# Editing a minibinder against N-(5'-phosphoribosyl)anthranilate isomerase

The target is N-(5'-phosphoribosyl)anthranilate isomerase from Planctomycetota, possibly a single domain of it.

Target sequence: MIERVRIKICGITDEDALNASVQGGADLVGFVHWPGSPRHVSISRAESLAAGLPETVTPVGLFVDEDPDVMLSSPFRWIQLHGNEDESLCRTLADAGKSIIRGIHFDDEDIRRWQACSHVERLLVDGSKVGGTGETFDHDRLSPHMTPEAGPILLAGGLSPDNVADAVRRVHPWGVDVSSGVESTRGRKDPKRILQFCDAVRRATTHSE

Starting binder sequence: MSERSRRLRERAYREFLETMAESMRRAARLIERIREAIESGASREEVRELLRKLERLFERMARKVRVARKRERAQR

Folding the sequences together gives this model.
Amino acid sequence: MIERVRIKICGITDEDALNASVQGGADLVGFVHWPGSPRHVSISRAESLAAGLPETVTPVGLFVDEDPDVMLSSPFRWIQLHGNEDESLCRTLADAGKSIIRGIHFDDEDIRRWQACSHVERLLVDGSKVGGTGETFDHDRLSPHMTPEAGPILLAGGLSPDNVADAVRRVHPWGVDVSSGVESTRGRKDPKRILQFCDAVRRATTHSE
Amino acid sequence: MSERSRRLRERAYREFLETMAESMRRAARLIERIREAIESGASREEVRELLRKLERLFERMARKVRVARKRERAQR
């Protein structure tokens, strides 16, 4: 039996988006703690939003080149690093009990580098910038990295309700991540698109034959 | 123990068990991969790389146990 593909909805800023994510069966929800993002929320706001989450849904705090003490102060066990953070920082966070998602843009050498890091739980590979502007990411380029012994990979970048089923069928990653592909406008989640995304992923895994 | 503290502890243990089981499955697959590599005459370098991957999984698992033990001591 093919293992189910997990769903991460990133950039949650309000209760409607969070509730839709839970209703859709998301496994992880992301809160962005980088002030340069239109999706930014404070750590305290994210904690308040996440207070009622069922135990099946994991909140993730996303940081970009943030002070380790700030990241350690987050109430969330799961931390996503999306800047230029190195392996030494990942070790510090992991030794303190954090679980790390390392976000990178697709690059064969970076994937090998981060797969070799014992302090990273999940590698999130963003394919949106591969090949320059306007080109679709060829998900088959991930196949060499998708061996049975490889660490779990979250596929990200340019996913939407319209394309995620094909991506799941071709790659069958540990999970998929979406942010802008389920928004009505930049930074504002659309609950209906969240539900459509989750449904598309679920259908792809139950009908993968 | 408060209801919030109990929920946080239960979530942490569910995550520990899930990620530990995952690491164990990956380790088992690496061991099979190493067996195959040796039987097929793979280079020493290839086998060393697989062994490094296996070592990193054991390091990860050991760290998770240490964190869980520290969490249980803090419950006193």

Every structure and outcome here is a computed prediction, not a laboratory measurement.

## Step 1

What happens with R to K at position 11, R to Y at position 60 and R to K at position 63? In the binder's first helix, R11 hydrogen-bonds to the backbone of target P54 and V57. In its second, R60 and R63 both engage target S118 and E121.

Result: A large predicted loss, with no reliable binding pose. Arginine's many hydrogen-bond donors may matter, but no single edit can be blamed.

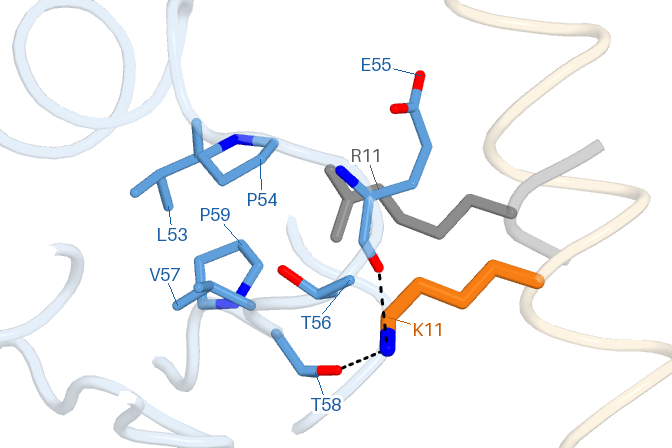
R to K at position 11 beside target residues L53 to P59, with the old side chain gray, the new one orange and the target blue. Dashes in these pictures mark polar contacts in a single prediction; only those that persist from model to model count as bonds in the text.

## Step 2

Does E to R at position 39 matter? This first-helix glutamate has no lasting contact with the target.

Result: Predicted binding is unchanged. The arginine finds no partner either, although binder K53 gains a salt bridge to target E149. The starting design remains the parent sequence.

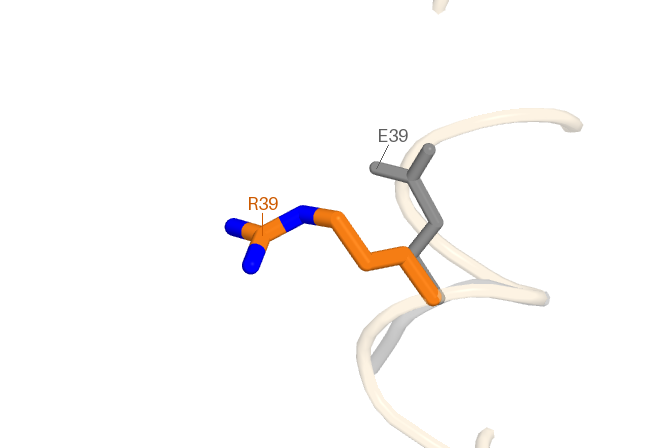
E to R at position 39, with no target residue near enough to draw.

## Step 3

What does R to V at position 29 do? In the first helix, R29 rests against target P148 and hydrogen-bonds to its backbone.

Result: A predicted gain, and this becomes the parent sequence. Valine gives up the hydrogen bond but lies against both P148 and E149. A compact nonpolar group probably fits this loop better than a long, flexible one.

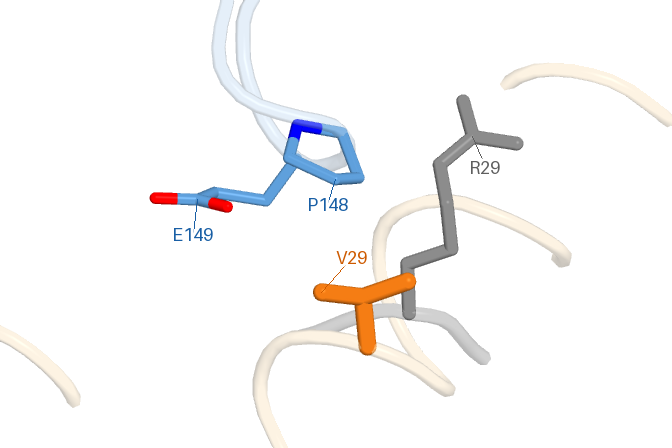
R to V at position 29, near target P148 and E149.

## Step 4

How does R to E at position 4 fare? Near the binder's N-terminus, R4 only grazes target E47 in the parent sequence.

Result: Predicted binding stays about level, and the edit is dropped. Glutamate makes no stable contact, suggesting that the arginine contributes little.

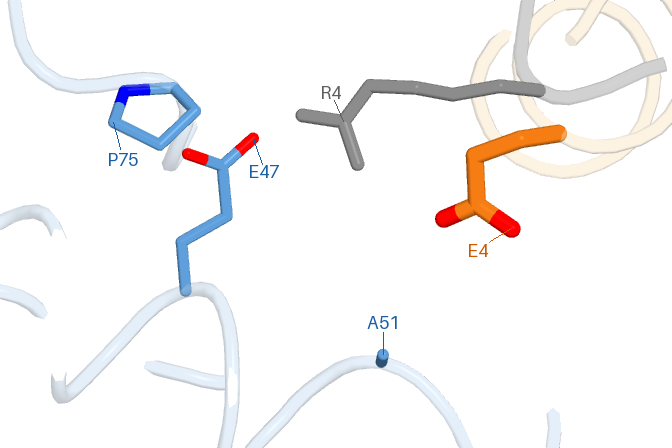
R to E at position 4, with target E47, A51 and P75.

## Step 5

What follows from A to N at position 12? This first-helix alanine just brushes target R77.

Result: No real change is predicted, so the parent sequence stands. Residue 12 now hydrogen-bonds to R77 through both backbone and side chain, but exposed bonds may offer little over bonds to water.

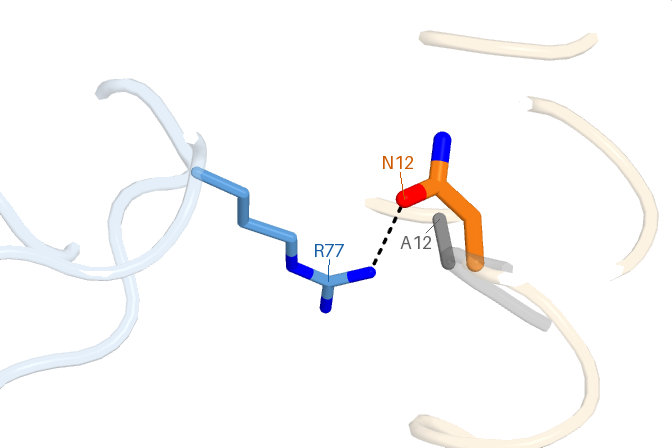
A to N at position 12, beside target R77.

## Step 6

What about R to Q at position 14, E to D at position 22 and R to Q at position 56? Binder R14 and R56 hydrogen-bond to the backbone of target E55 and A116, respectively. Binder E22 forms a salt bridge with target R122 and leans on P152.

Result: The combination is expected to hurt badly, and no convincing pose emerges. All three side chains get shorter, so lost reach is a possible cause.

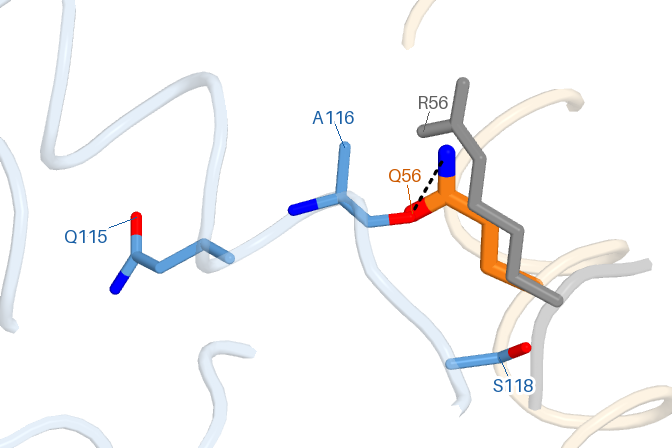
R to Q at position 56, with target Q115, A116 and S118.

## Step 7

What is the effect of K to L at position 53? This second-helix lysine has no persistent target contact.

Result: Predicted binding is sharply reduced, and the binder cannot be placed with confidence. The parent sequence's contacts do not explain this.

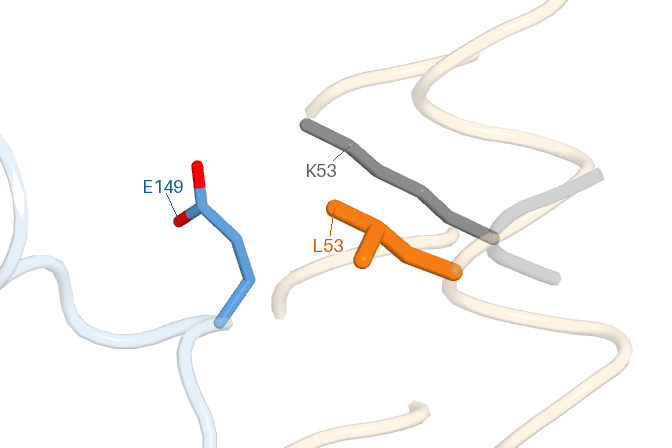
K to L at position 53, near target E149.

## Step 8

How does the design respond to E to R at position 10? In the first helix, E10 sits near target E55, another negative charge.

Result: Predicted binding is improved, giving a new parent sequence. R10 lies against E55 and forms a salt bridge with it, and binder R7 also settles onto E55. Turning repulsion into attraction is the likely reason.

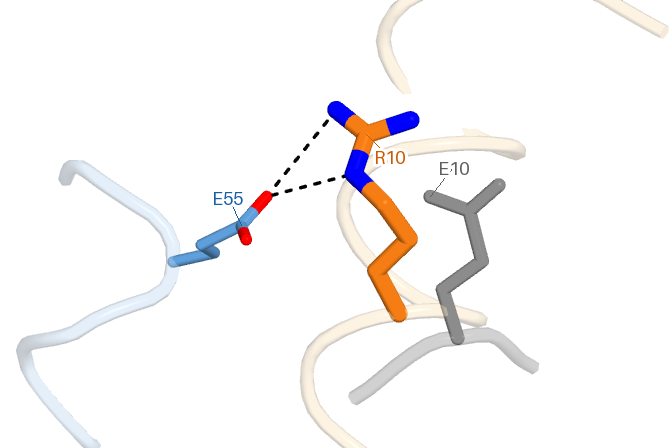
E to R at position 10, facing target E55.

## Step 9

What does K to L at position 53 do in this parent sequence? Here K53 makes slight contact with target E149.

Result: Again a large predicted loss. Leucine has no lasting partner, and binder R7, R25 and R26 lose contacts with target E55, P148 and E149, respectively. Lysine may help through longer-range attraction or by supporting the binder's fold, but the cause is unclear.

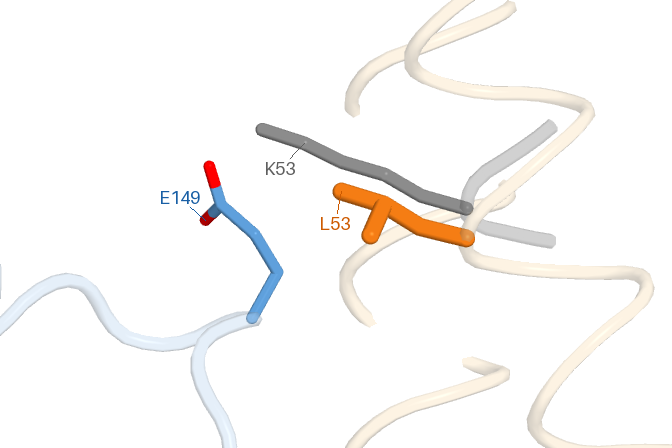
K to L at position 53, shown with target E149.

## Step 10

Does S to A at position 5 make a difference? This serine, early in the first helix, does not engage the target.

Result: Predicted binding is essentially the same, and the edit is left behind. Alanine generally favors helices, but it makes no target contact here either.

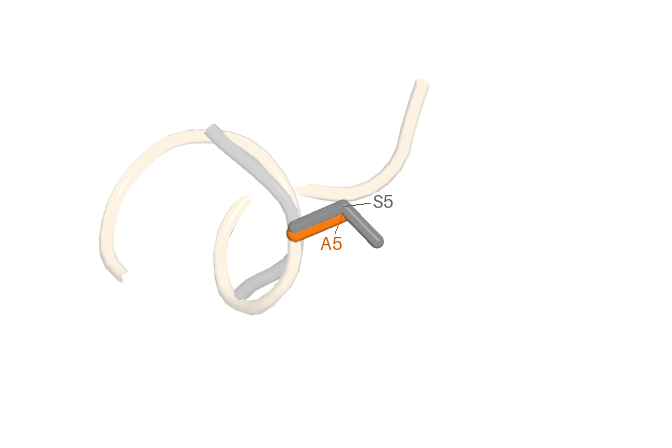
S to A at position 5, with no target residue within drawing range.

## Step 11

How does R to E at position 4 fare now? Binder R4 lightly touches target E47 and A51.

Result: Neither gain nor loss is predicted, so R4 stays. Glutamate merely skims target G52, and this edge position appears indifferent to charge.

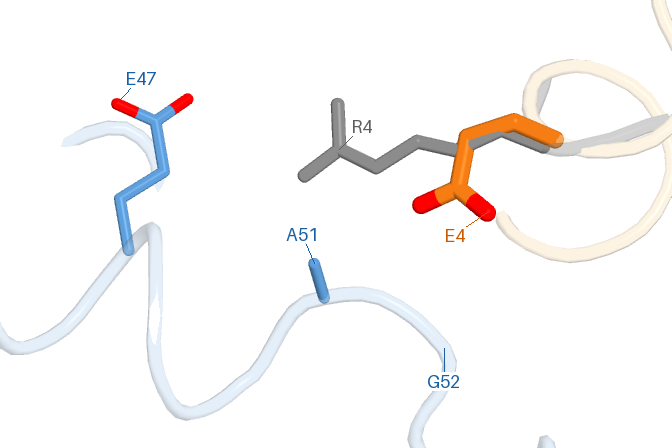
R to E at position 4, with target E47, A51 and G52.

## Step 12

What comes of R to S at position 33, R to F at position 63 and K to A at position 70? Binder R33 forms a salt bridge with target E149. Binder R63 lies against target A94 and H119 and hydrogen-bonds to the S118 backbone, while binder K70 grazes target D95.

Result: A steep predicted loss, without a dependable pose. Neither the salt bridge nor the side-chain hydrogen bond can survive these edits, which may explain it.

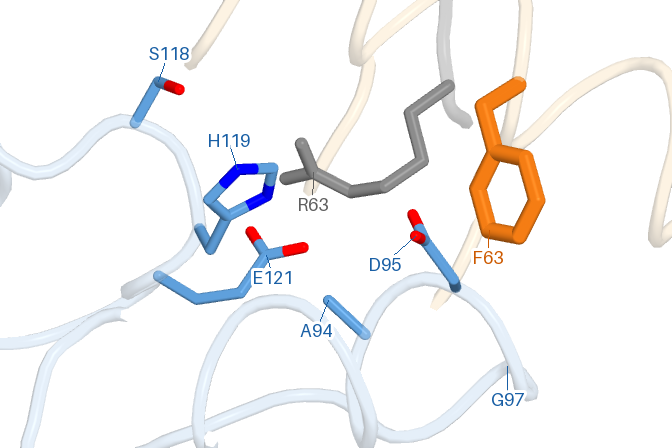
R to F at position 63, among target A94, D95, G97, S118, H119 and E121.

## Step 13

What happens with R to S at position 25? From the first helix, R25 hydrogen-bonds to the backbone of target P148.

Result: Predicted binding holds steady, and the parent sequence is kept. Serine loses the contact, so that bond appears dispensable.

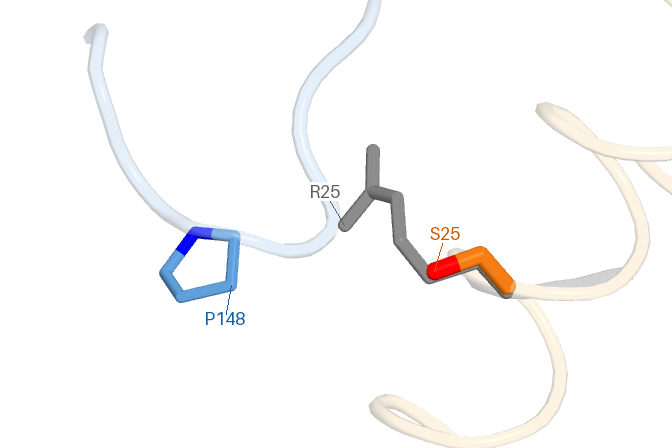
R to S at position 25, near target P148.

## Step 14

What do A to D at position 12, E to L at position 15 and R to H at position 33 do together? Binder A12 brushes target R77. Binder E15 forms a salt bridge with R77 and hydrogen-bonds to target T58 and W78, while binder R33 pairs with target E149.

Result: The set is expected to hurt substantially. D12 gains a salt bridge to R77 and L15 rests on T58 and W78, but H33 only skims target P148. Binder V29 also loses E149, so a loosened hold on that loop may contribute, as may the lost polar contacts at position 15.

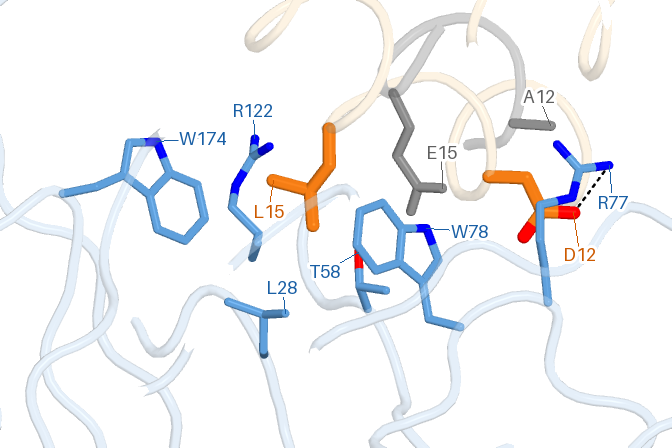
E to L at position 15 and A to D at position 12, with target residues including T58, R77 and W78.

## Step 15

How about K to F at position 70? Late in the second helix, K70 makes marginal contact with target D95.

Result: Predicted binding is unchanged, and the edit is not kept. Phenylalanine finds no partner, while binder R66 forms a salt bridge with D95, perhaps compensating.

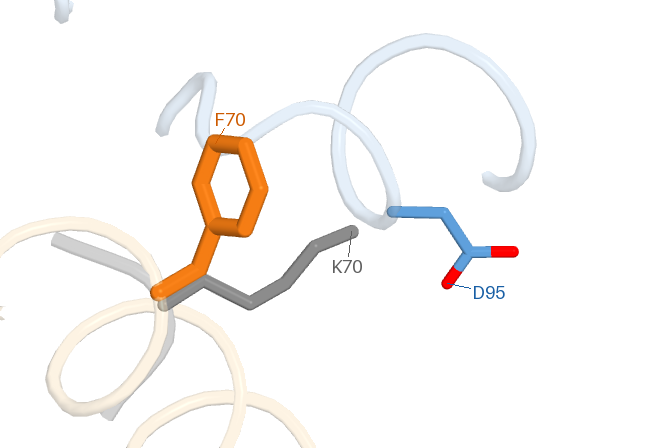
K to F at position 70, near target D95.

## Step 16

What follows from R to K at position 10, R to L at position 25 and R to S at position 33? Binder R10 and R33 form salt bridges with target E55 and E149, respectively, and binder R25 bonds to the target's P148 backbone.

Result: Predicted binding is greatly reduced. K10 still touches E55 but without the salt bridge, and L25 and S33 lose contact with the target. Since step 13 tolerates losing R25, the missing salt bridges are the likelier causes.

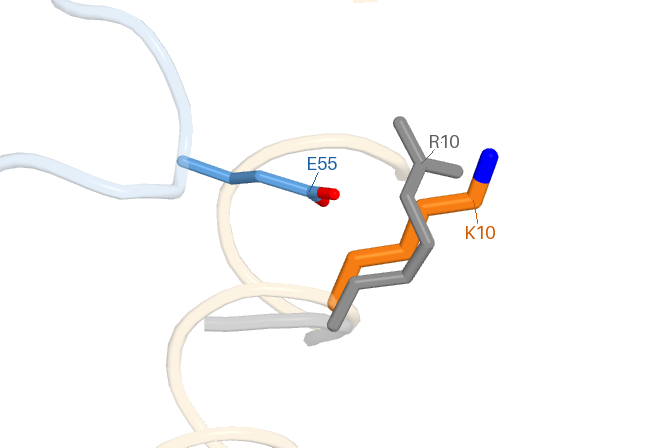
R to K at position 10, beside target E55.

## Step 17

What is the effect of R to I at position 7, R to I at position 14 and R to L at position 71? Binder R7 hydrogen-bonds to the backbone of target A51 and L53, and binder R14 to that of target E55. Binder R71 sits near the like-charged target R77.

Result: A large predicted loss. L71 rests against R77, but I7 hardly reaches E55 and I14 has no stable contact. Isoleucine's side chain cannot donate hydrogen bonds, a cost that may outweigh any relief of repulsion.

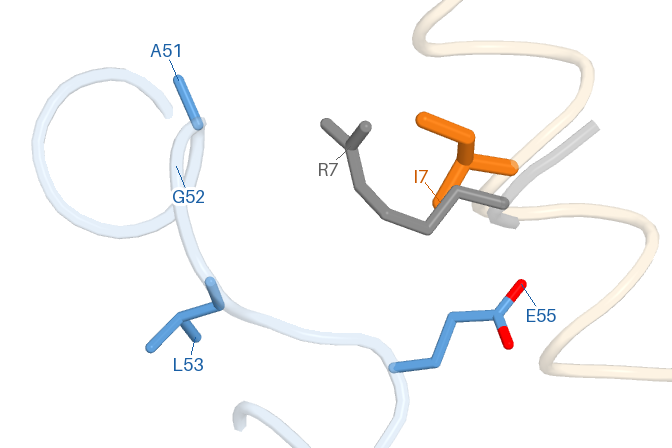
R to I at position 7, with target A51, G52, L53 and E55.

## Step 18

What happens with A to N at position 12, E to T at position 15 and R to D at position 71? Binder A12 grazes target R77, binder E15 bonds with target T58, R77 and W78, and binder R71 faces R77's positive charge.

Result: The combination is expected to help and becomes the parent sequence. N12 lies against R77, T15 rests on W78, and D71 forms a salt bridge with R77. The charge reversal plausibly contributes, with D71 replacing E15 as R77's partner. N12 alone is neutral in step 5, but the other two edits are never isolated.

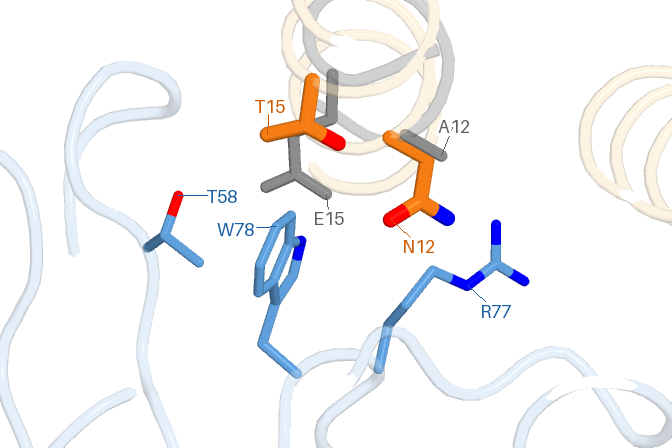
E to T at position 15 and A to N at position 12, with target T58, R77 and W78.

## The final design

The best design carries the edits from steps 3, 8 and 18. Its predicted binding is greatly improved over the start, and its interface is modelled with confidence.

Final binder sequence: MSERSRRLRRRNYRTFLETMAESMRRAAVLIERIREAIESGASREEVRELLRKLERLFERMARKVRVARKDERAQR

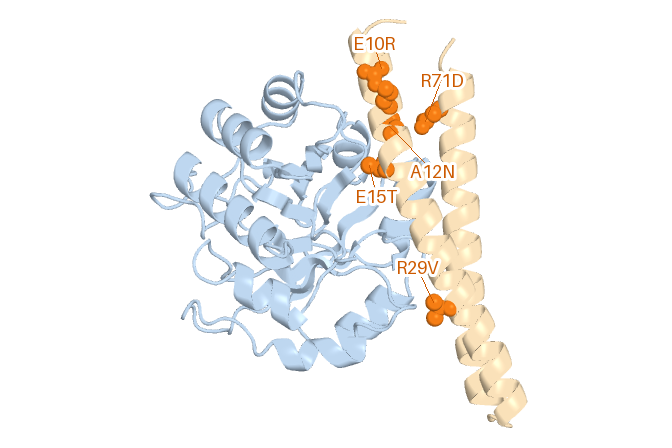
The whole final complex, with the target pale blue, the binder pale orange and side chains that differ from the start as orange spheres.

## What this target wants from a binder

The predictions favor arginines along the target's A51 to V57 stretch. Binder R10 pairs with target E55, R7 and R11 bond to the backbone, and R14 rests on target T56. At the target's P148 to G151 loop, they favor a compact nonpolar residue at binder position 29, flanked by R26 and R33.

The target's positive patches are matched by acids: binder E18 with R6, E22 with R122 and D71 with R77. Binder N12 also meets R77, while T15 and T19 cover target W78. In the second helix, binder R56, R60, R63 and K64 hold the target's A116 to E121 stretch.

The predictions argue against like charges facing target E55 or R77, and against leucine at binder position 53. They also discourage replacing the interface arginines named here, though mostly on the evidence of combined edits. Binder positions 4, 5, 25, 39 and 70 tolerate the single edits tried, with no predicted gain.